Scientist: How can a nanobody bury the greasy side chains of a site without stranding the polar and charged ones among them? Our target is a DUF4440 domain-containing protein from Candidatus Koribacter versatilis.

Target sequence: MSSVEDEIRRVEERLRIAQLHCDPKVLDQLLDERMLLLSDGQPYFAKARIMEMYAPHAGPHLKSIHWRDSKIINFGTAAIVICRGEYISDQFNISLEFMRFWLHKGGQWKLIAGTISQPTTD

Starting nanobody, numbered sequentially along the chain: QVQLVESGGGLVQAGGSLRLSCTASGRSSSRIVSAWFRQAPGKEREFLATVESRNDKTYYMDSVKGRFTISRDKGKNTVYLQMDSLKPEDTAVYYCTAFRIVLGPEYYWGQGTQVTVSS

Backbone model:
Amino acid sequence: MSSVEDEIRRVEERLRIAQLHCDPKVLDQLLDERMLLLSDGQPYFAKARIMEMYAPHAGPHLKSIHWRDSKIINFGTAAIVICRGEYISDQFNISLEFMRFWLHKGGQWKLIAGTISQPTTD
Amino acid sequence: QVQLVESGGGLVQAGGSLRLSCTASGRSSSRIVSAWFRQAPGKEREFLATVESRNDKTYYMDSVKGRFTISRDKGKNTVYLQMDSLKPEDTAVYYCTAFRIVLGPEYYWGQGTQVTVSS
């Protein structure tokens, strides 16, 4: 029987891979229909944004994504993940701070909310 | 939501200079990386340069390094491409793009501005 932490590590890895490969089907499976993100003070409804994210044209290609310093806070049927995400390409490297909220519903874990922050510049 | 508008294109003689601008509608906190691309007739879209919004770190393709300079004006939400020593082969439609991470890479594109370099 997998622990909540093991299950959360698995869905976090699925999220990382889906972002790296731009796979909207896996993202759709992971995201709750009412999922809300806050990024730079702006709310985003994740489902409405999926088609926009994967419009097909050229941009800098990501070589890798890494979740660093992950912490999982286990609430049984819910969990909070805090991590630093590193996004690596030939043209830039980006470091972002995440808080993600997972809820176990319908036999699976769904991402229901999160925040995305850039580290402060001071 | 985010719309990028390029301006500053036009006709210029070889050896001349142009400065392109890319302005985001409203306050643009959605740009993590800004970039310039171009597309010449009959060619694929070509990446040129990036600037990171946090630290103004830049990257250039070899074909434009030393001649083109990407910069930004944080107060005006505007990204620039200064193009010097222009050559006829620089003739193209120039596009700016913004890149951010929300649920994965998101790319926003402008409609482009024409640059024509006469010999």

Colleague: Every structure and binding effect here is computed, not measured. Each mutant is compared with the template, the best design so far.

Scientist: What does L103Y do in the binder's CDR3?

Colleague: The starting nanobody has no reliable pose, so Leu103 has no known partners. The substitution is computed to be neutral. Tyr103 only grazes target Leu37, and the template stays.

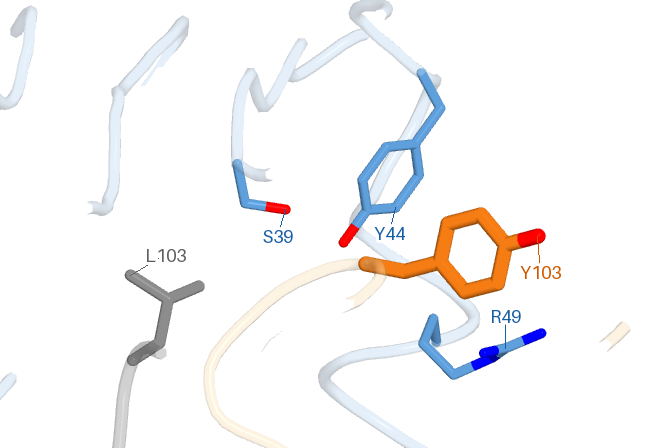
L103Y near target Ser39, Tyr44 and Arg49, with the old binder laid onto the new pose, the old side chain gray, the new orange and target residues blue. Throughout, dashed lines are the polar contacts of just the one model drawn; the discussion ignores those that don't recur across predictions.

Scientist: And S29P/T50Y/Y59V/F99L, spread across the three loops?

Colleague: These positions also lack defined contacts. The set is computed to make no real difference, and the binder's placement remains uncertain.

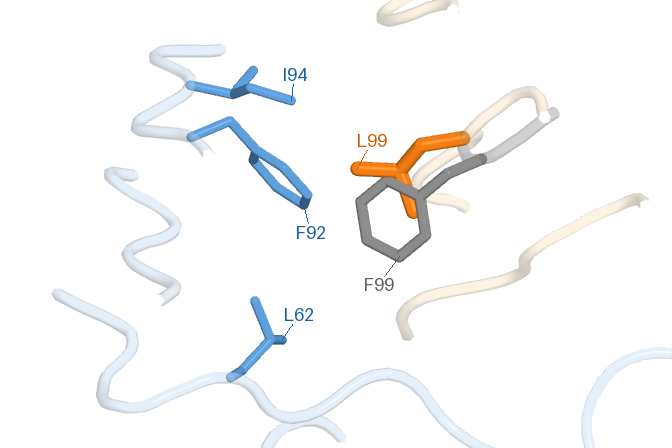
F99L with target Leu62, Phe92 and Ile94.

Scientist: What about S53W, in CDR2?

Colleague: Ser53 has no established partner, and replacing it is computed to be neutral. The tryptophan finds no lasting hold on the target.

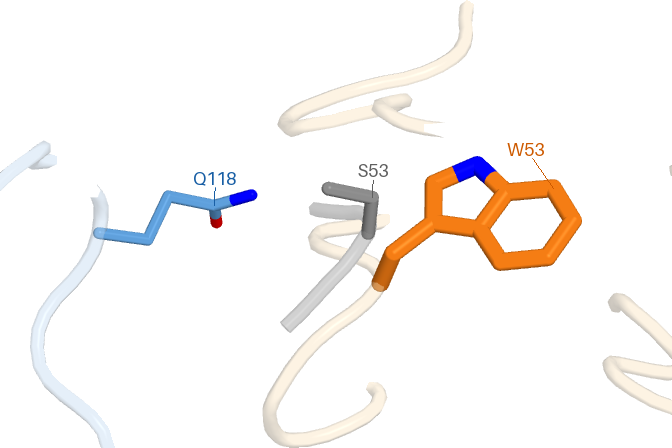
S53W with target Gln118.

Scientist: And F99L alone, in CDR3?

Colleague: Phe99 has no dependable placement. This mutant is computed to be strongly favorable and becomes the template. Leu99 rests against target Phe92. The smaller, flexible side chain may let the loop settle, a benefit its earlier companions perhaps masked.

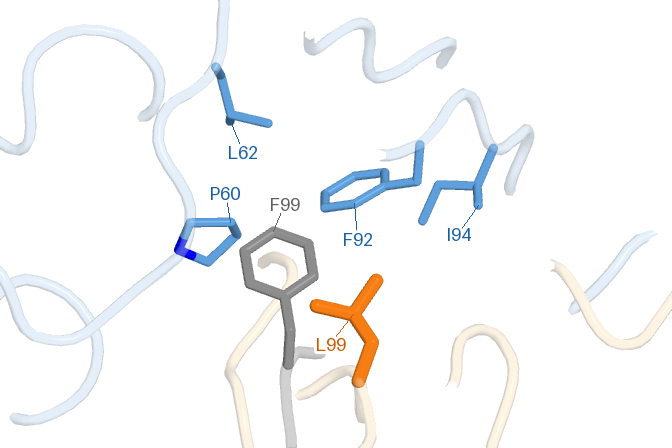
F99L with target Pro60, Leu62, Phe92 and Ile94.

Scientist: How does R54G/V102L/P105L/E106K fare?

Colleague: In CDR2, Arg54 brushes the target's tail. In CDR3, Val102 meets target Tyr44 and Met53, Pro105 meets Leu62, Tyr87 and Phe92, and Glu106 meets Met53. The combination is computed to be favorable and is carried forward. On the target, Leu102 now touches Leu37 and Met53, Leu105 adds Pro60, and Lys106 adds Ala58. The leucines may fill the hydrophobic surface better, but no substitution can be credited alone.

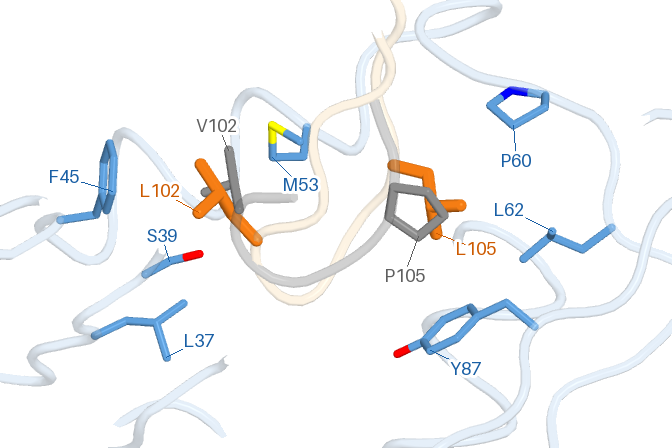
P105L/V102L with target Leu37, Ser39, Phe45, Met53, Pro60, Leu62 and Tyr87.

Scientist: What happens with Y107F?

Colleague: Binder Tyr107 lies on target Gly59 and Pro60, pairs backbones with Ala58 and hydrogen-bonds to Gln91. Removing its hydroxyl is computed to be highly unfavorable. No reliable pose survives, so the hydroxyl may help seat CDR3 in this template.

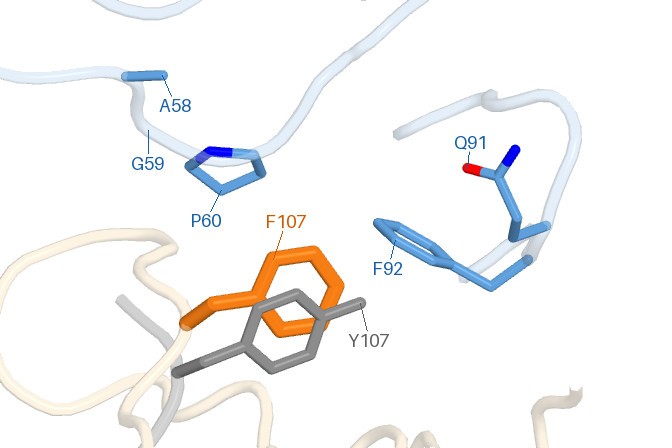
Y107F with target Ala58, Gly59, Pro60, Gln91 and Phe92.

Scientist: And L103Y on the present template?

Colleague: Binder Leu103 touches target Leu37 and Ile50, and its backbone bonds to Tyr54. The substitution is computed to be favorable and is kept. Tyr103 retains that bond, nestles among target Leu15, Gln19, Met35, Ile50, Phe98, Leu111 and Ile116, and hydrogen-bonds to target Arg100. A ring with a polar tip suits this mixed pocket, apparently only once the loop is seated.

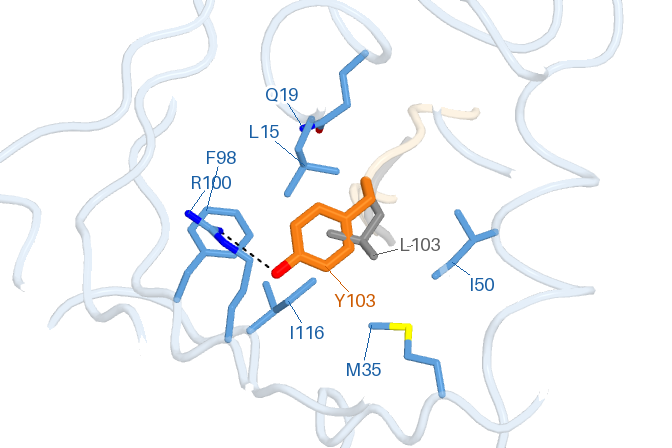
L103Y with target Leu15, Gln19, Met35, Ile50, Phe98, Arg100 and Ile116.

Scientist: What of V33A/Y103L/L105P/K106E?

Colleague: Val33, in CDR1, covers target Phe92 and Ile94, and Tyr103 fills its pocket. Leu105 touches target Pro60, Leu62 and Tyr87, and Lys106 touches Met53 and Ala58. Together the changes are computed to be very unfavorable. Glu106 gains a salt bridge to target Arg49, but Ala33 loses contact and Leu103 leaves much of the pocket empty. Lost packing probably dominates.

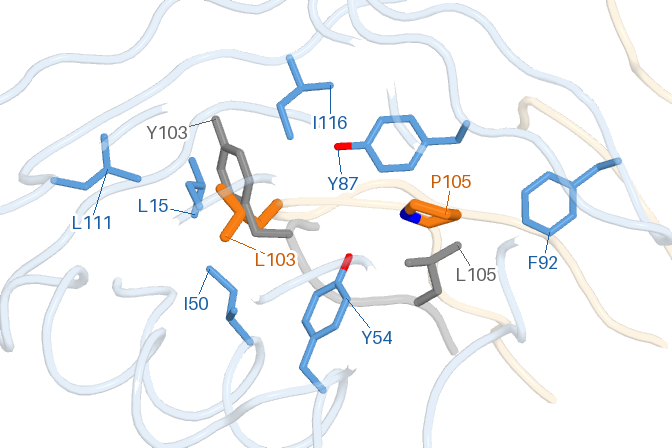
Y103L/L105P with target Leu15, Ile50, Tyr54, Tyr87, Phe92, Leu111 and Ile116.

Scientist: How about I32N, in CDR1?

Colleague: Ile32 leans on target Ile94 and Leu96. The swap is computed to be favorable, giving a new template. Asn32 hydrogen-bonds to target Gln118, suggesting an amide suits this polar edge. Binder Ser53 loses its bond to Gln118, and Tyr107 its bond to Gln91, so that bond is not always needed.

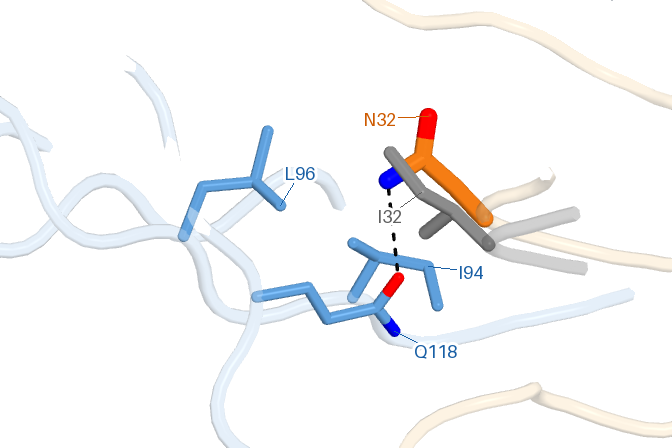
I32N with target Ile94, Leu96 and Gln118.

Scientist: And V33W next door?

Colleague: Val33 sits on target Phe92 and Ile94. Enlarging it is computed to be sharply unfavorable. Trp33 touches the same pair, but binder Asn32 lets go of target Gln118, and binder Thr50 of target Gln91. The bulky ring probably pushes its neighbors away.

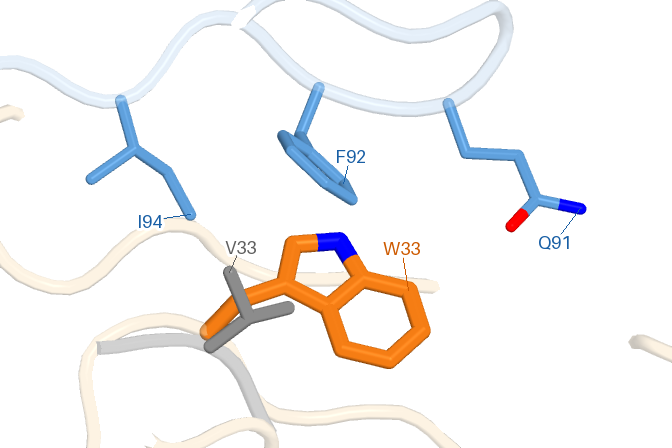
V33W with target Gln91, Phe92 and Ile94.

Scientist: What does E52N do in CDR2?

Colleague: Glu52 lies along target Phe92, Asn93 and Ile94, bonding to the Asn93 backbone. The change is computed to be neutral, so Glu52 stays. Asn52 keeps that bond and trades some packing for a bond to target Gln118. The charge seems dispensable.

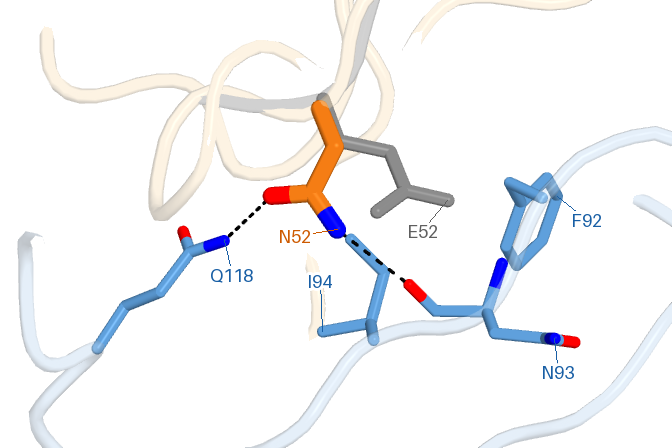
E52N with target Phe92, Asn93, Ile94 and Gln118.

Scientist: And N55D, in the same loop?

Colleague: Asn55 just skims target Thr121. Aspartate there is computed to be unfavorable. It makes no stable contact, so the contacts explain little, though repulsion from target Asp122 is conceivable.

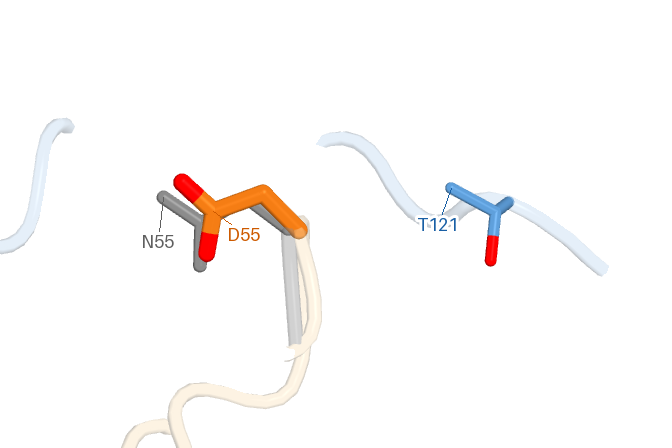
N55D with target Thr121.

Scientist: How does S30G/S53T/D56G/R100E turn out?

Colleague: Binder Ser30 bonds to target Asp40, Ser53 grazes target Gln118, and Asp56 sits near the like-charged target Asp122. Binder Arg100 engages target Ser39, Asp40 and Met53 but lies close to the positive Arg49. This set is computed to be favorable and becomes the template. Glu100 forms a salt bridge with target Arg49, and the Gly56 backbone bonds to target Asp122. Gly30 loses contact, while binder Ser28 gains a backbone bond to Asp40. Relief of charge repulsion is plausible, though nothing isolates it.

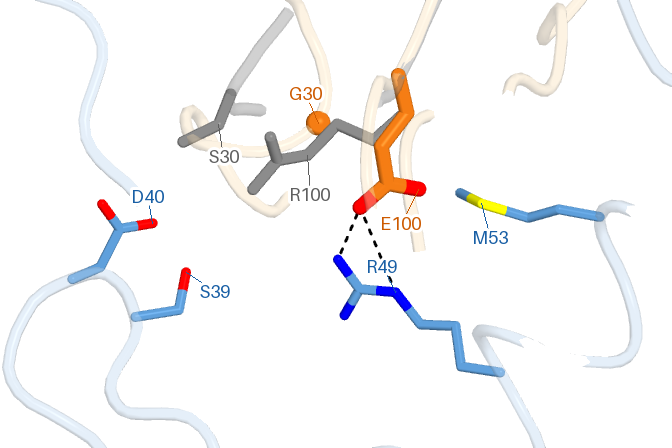
R100E/S30G with target Ser39, Asp40, Arg49 and Met53.

Scientist: What about S29E/R31Q/Y103L/L105Y?

Colleague: In CDR1, Ser29 bonds to target Ser39 and Arg31 brushes Gln118. Tyr103 occupies its pocket, and Leu105 covers target Pro60, Leu62 and Phe92. The mutant is computed to be markedly unfavorable. Tyr105 reaches the backbone of target Gln19 and Leu20, but Leu103 underfills the pocket, Glu29 lacks the serine's bond, and binder Ser28 releases target Asp40. Any of these could contribute.

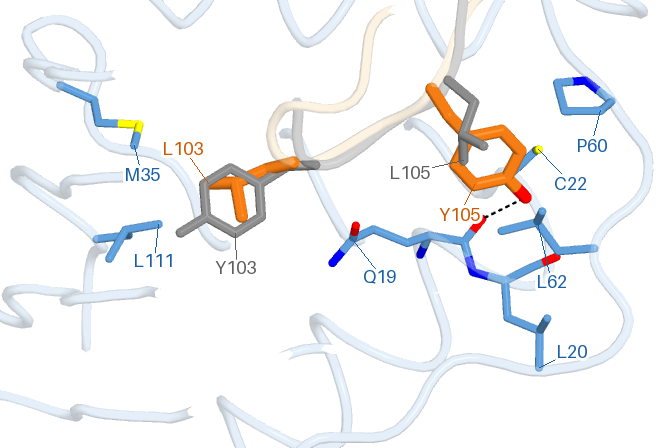
Y103L/L105Y with target Gln19, Leu20, Cys22, Met35, Pro60, Leu62 and Leu111.

Scientist: And T53H/G54T/Y59Q/K106Y?

Colleague: Binder Thr53 skims target Gln118, and Gly54 pairs backbones with Thr121. Tyr59 rests on target Gln91 and Phe92, and Lys106 on Met53. The result is computed to be strongly unfavorable. Thr54 adds a bond to target Gln118, but Gln59 leaves Phe92, and CDR1 loses its bonds to target Ser39 and Asp40. The whole binder may have shifted.

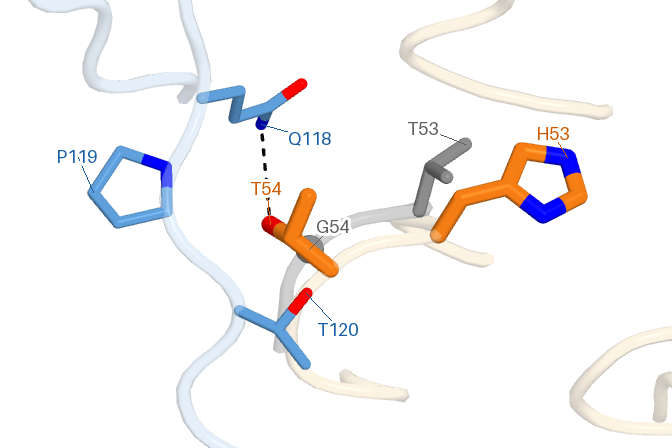
G54T/T53H with target Gln118, Pro119 and Thr120.

Scientist: What does T53Y do?

Colleague: Thr53 makes only that glancing contact with target Gln118. Tyrosine is computed to be unfavorable. It gains nothing, while binder Gly54 and Gly56 lose their backbone bonds to target Thr121 and Asp122. With CDR2 docked, bulk here probably displaces the loop.

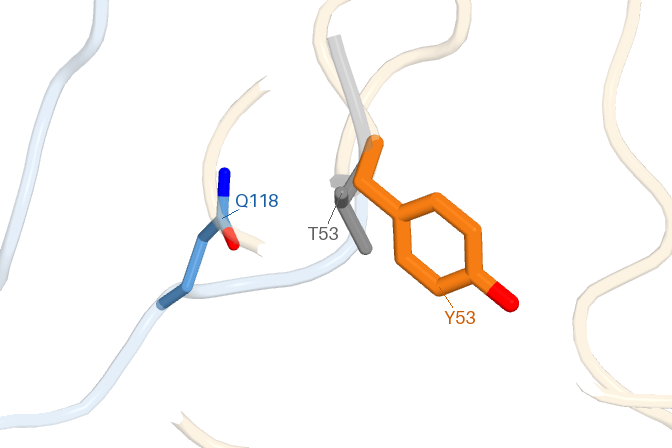
T53Y with target Gln118.

Scientist: And S28G/Y59F/L99I/L105I?

Colleague: Binder Ser28 bonds to target Asp40, and Tyr59 covers Gln91 and Phe92. Both leucines touch target Pro60 and Phe92, with Leu105 also on Leu62. The combination is computed to be very unfavorable. Ile105 keeps its partners, but Gly28 detaches, Phe59 barely reaches target Gln91, and Ile99 loses target Pro60. Several small losses may add up.

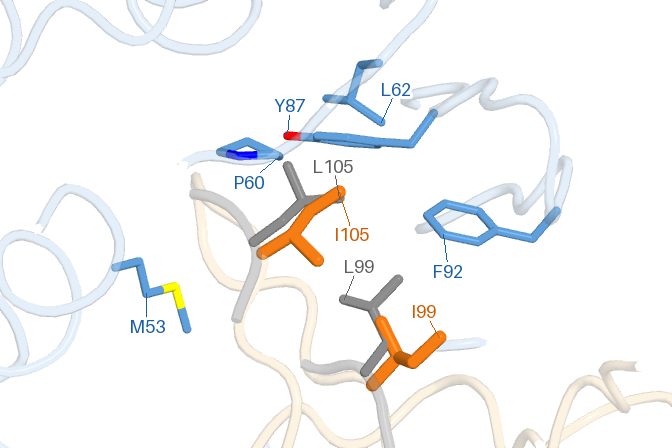
L105I/L99I with target Met53, Pro60, Leu62, Tyr87 and Phe92.

Scientist: Which design is best overall?

Colleague: The template reached with S30G/S53T/D56G/R100E. It has a confidently modelled interface and is predicted to bind far better than the start.

Final sequence: QVQLVESGGGLVQAGGSLRLSCTASGRSSGRNVSAWFRQAPGKEREFLATVETGNGKTYYMDSVKGRFTISRDKGKNTVYLQMDSLKPEDTAVYYCTALEILYGLKYYWGQGTQVTVSS

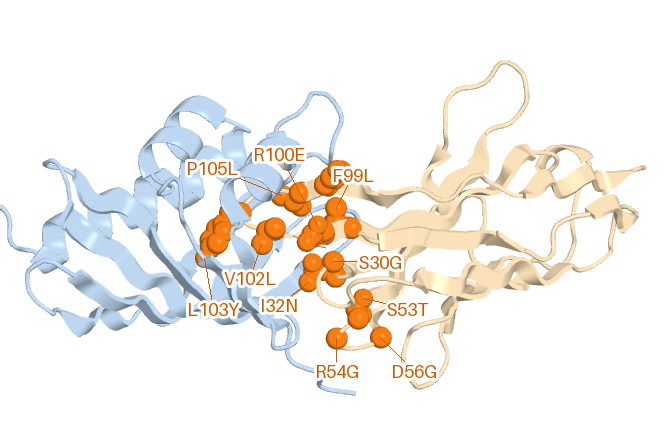
The final complex, with the target pale blue, the binder pale orange and side chains that differ from the start as orange spheres.

Scientist: So what does this target want from a binder?

Colleague: The predictions favor a largely hydrophobic CDR3, with Leu99 against target Phe92, Tyr103 in the pocket by target Arg100, and Tyr107, hydroxyl intact, over target Pro60. They also favor binder Asn32 facing target Gln118, beside a compact Val33.

With support only from combined substitutions, they favor leucines at binder positions 102 and 105, Glu100 opposite target Arg49, CDR1 serines bonding to target Ser39 and Asp40, and CDR2 glycines along the target's tail. They argue against bulky rings at binder positions 33 and 53, aspartate at 55, and shrinking Tyr103 once its pocket is engaged.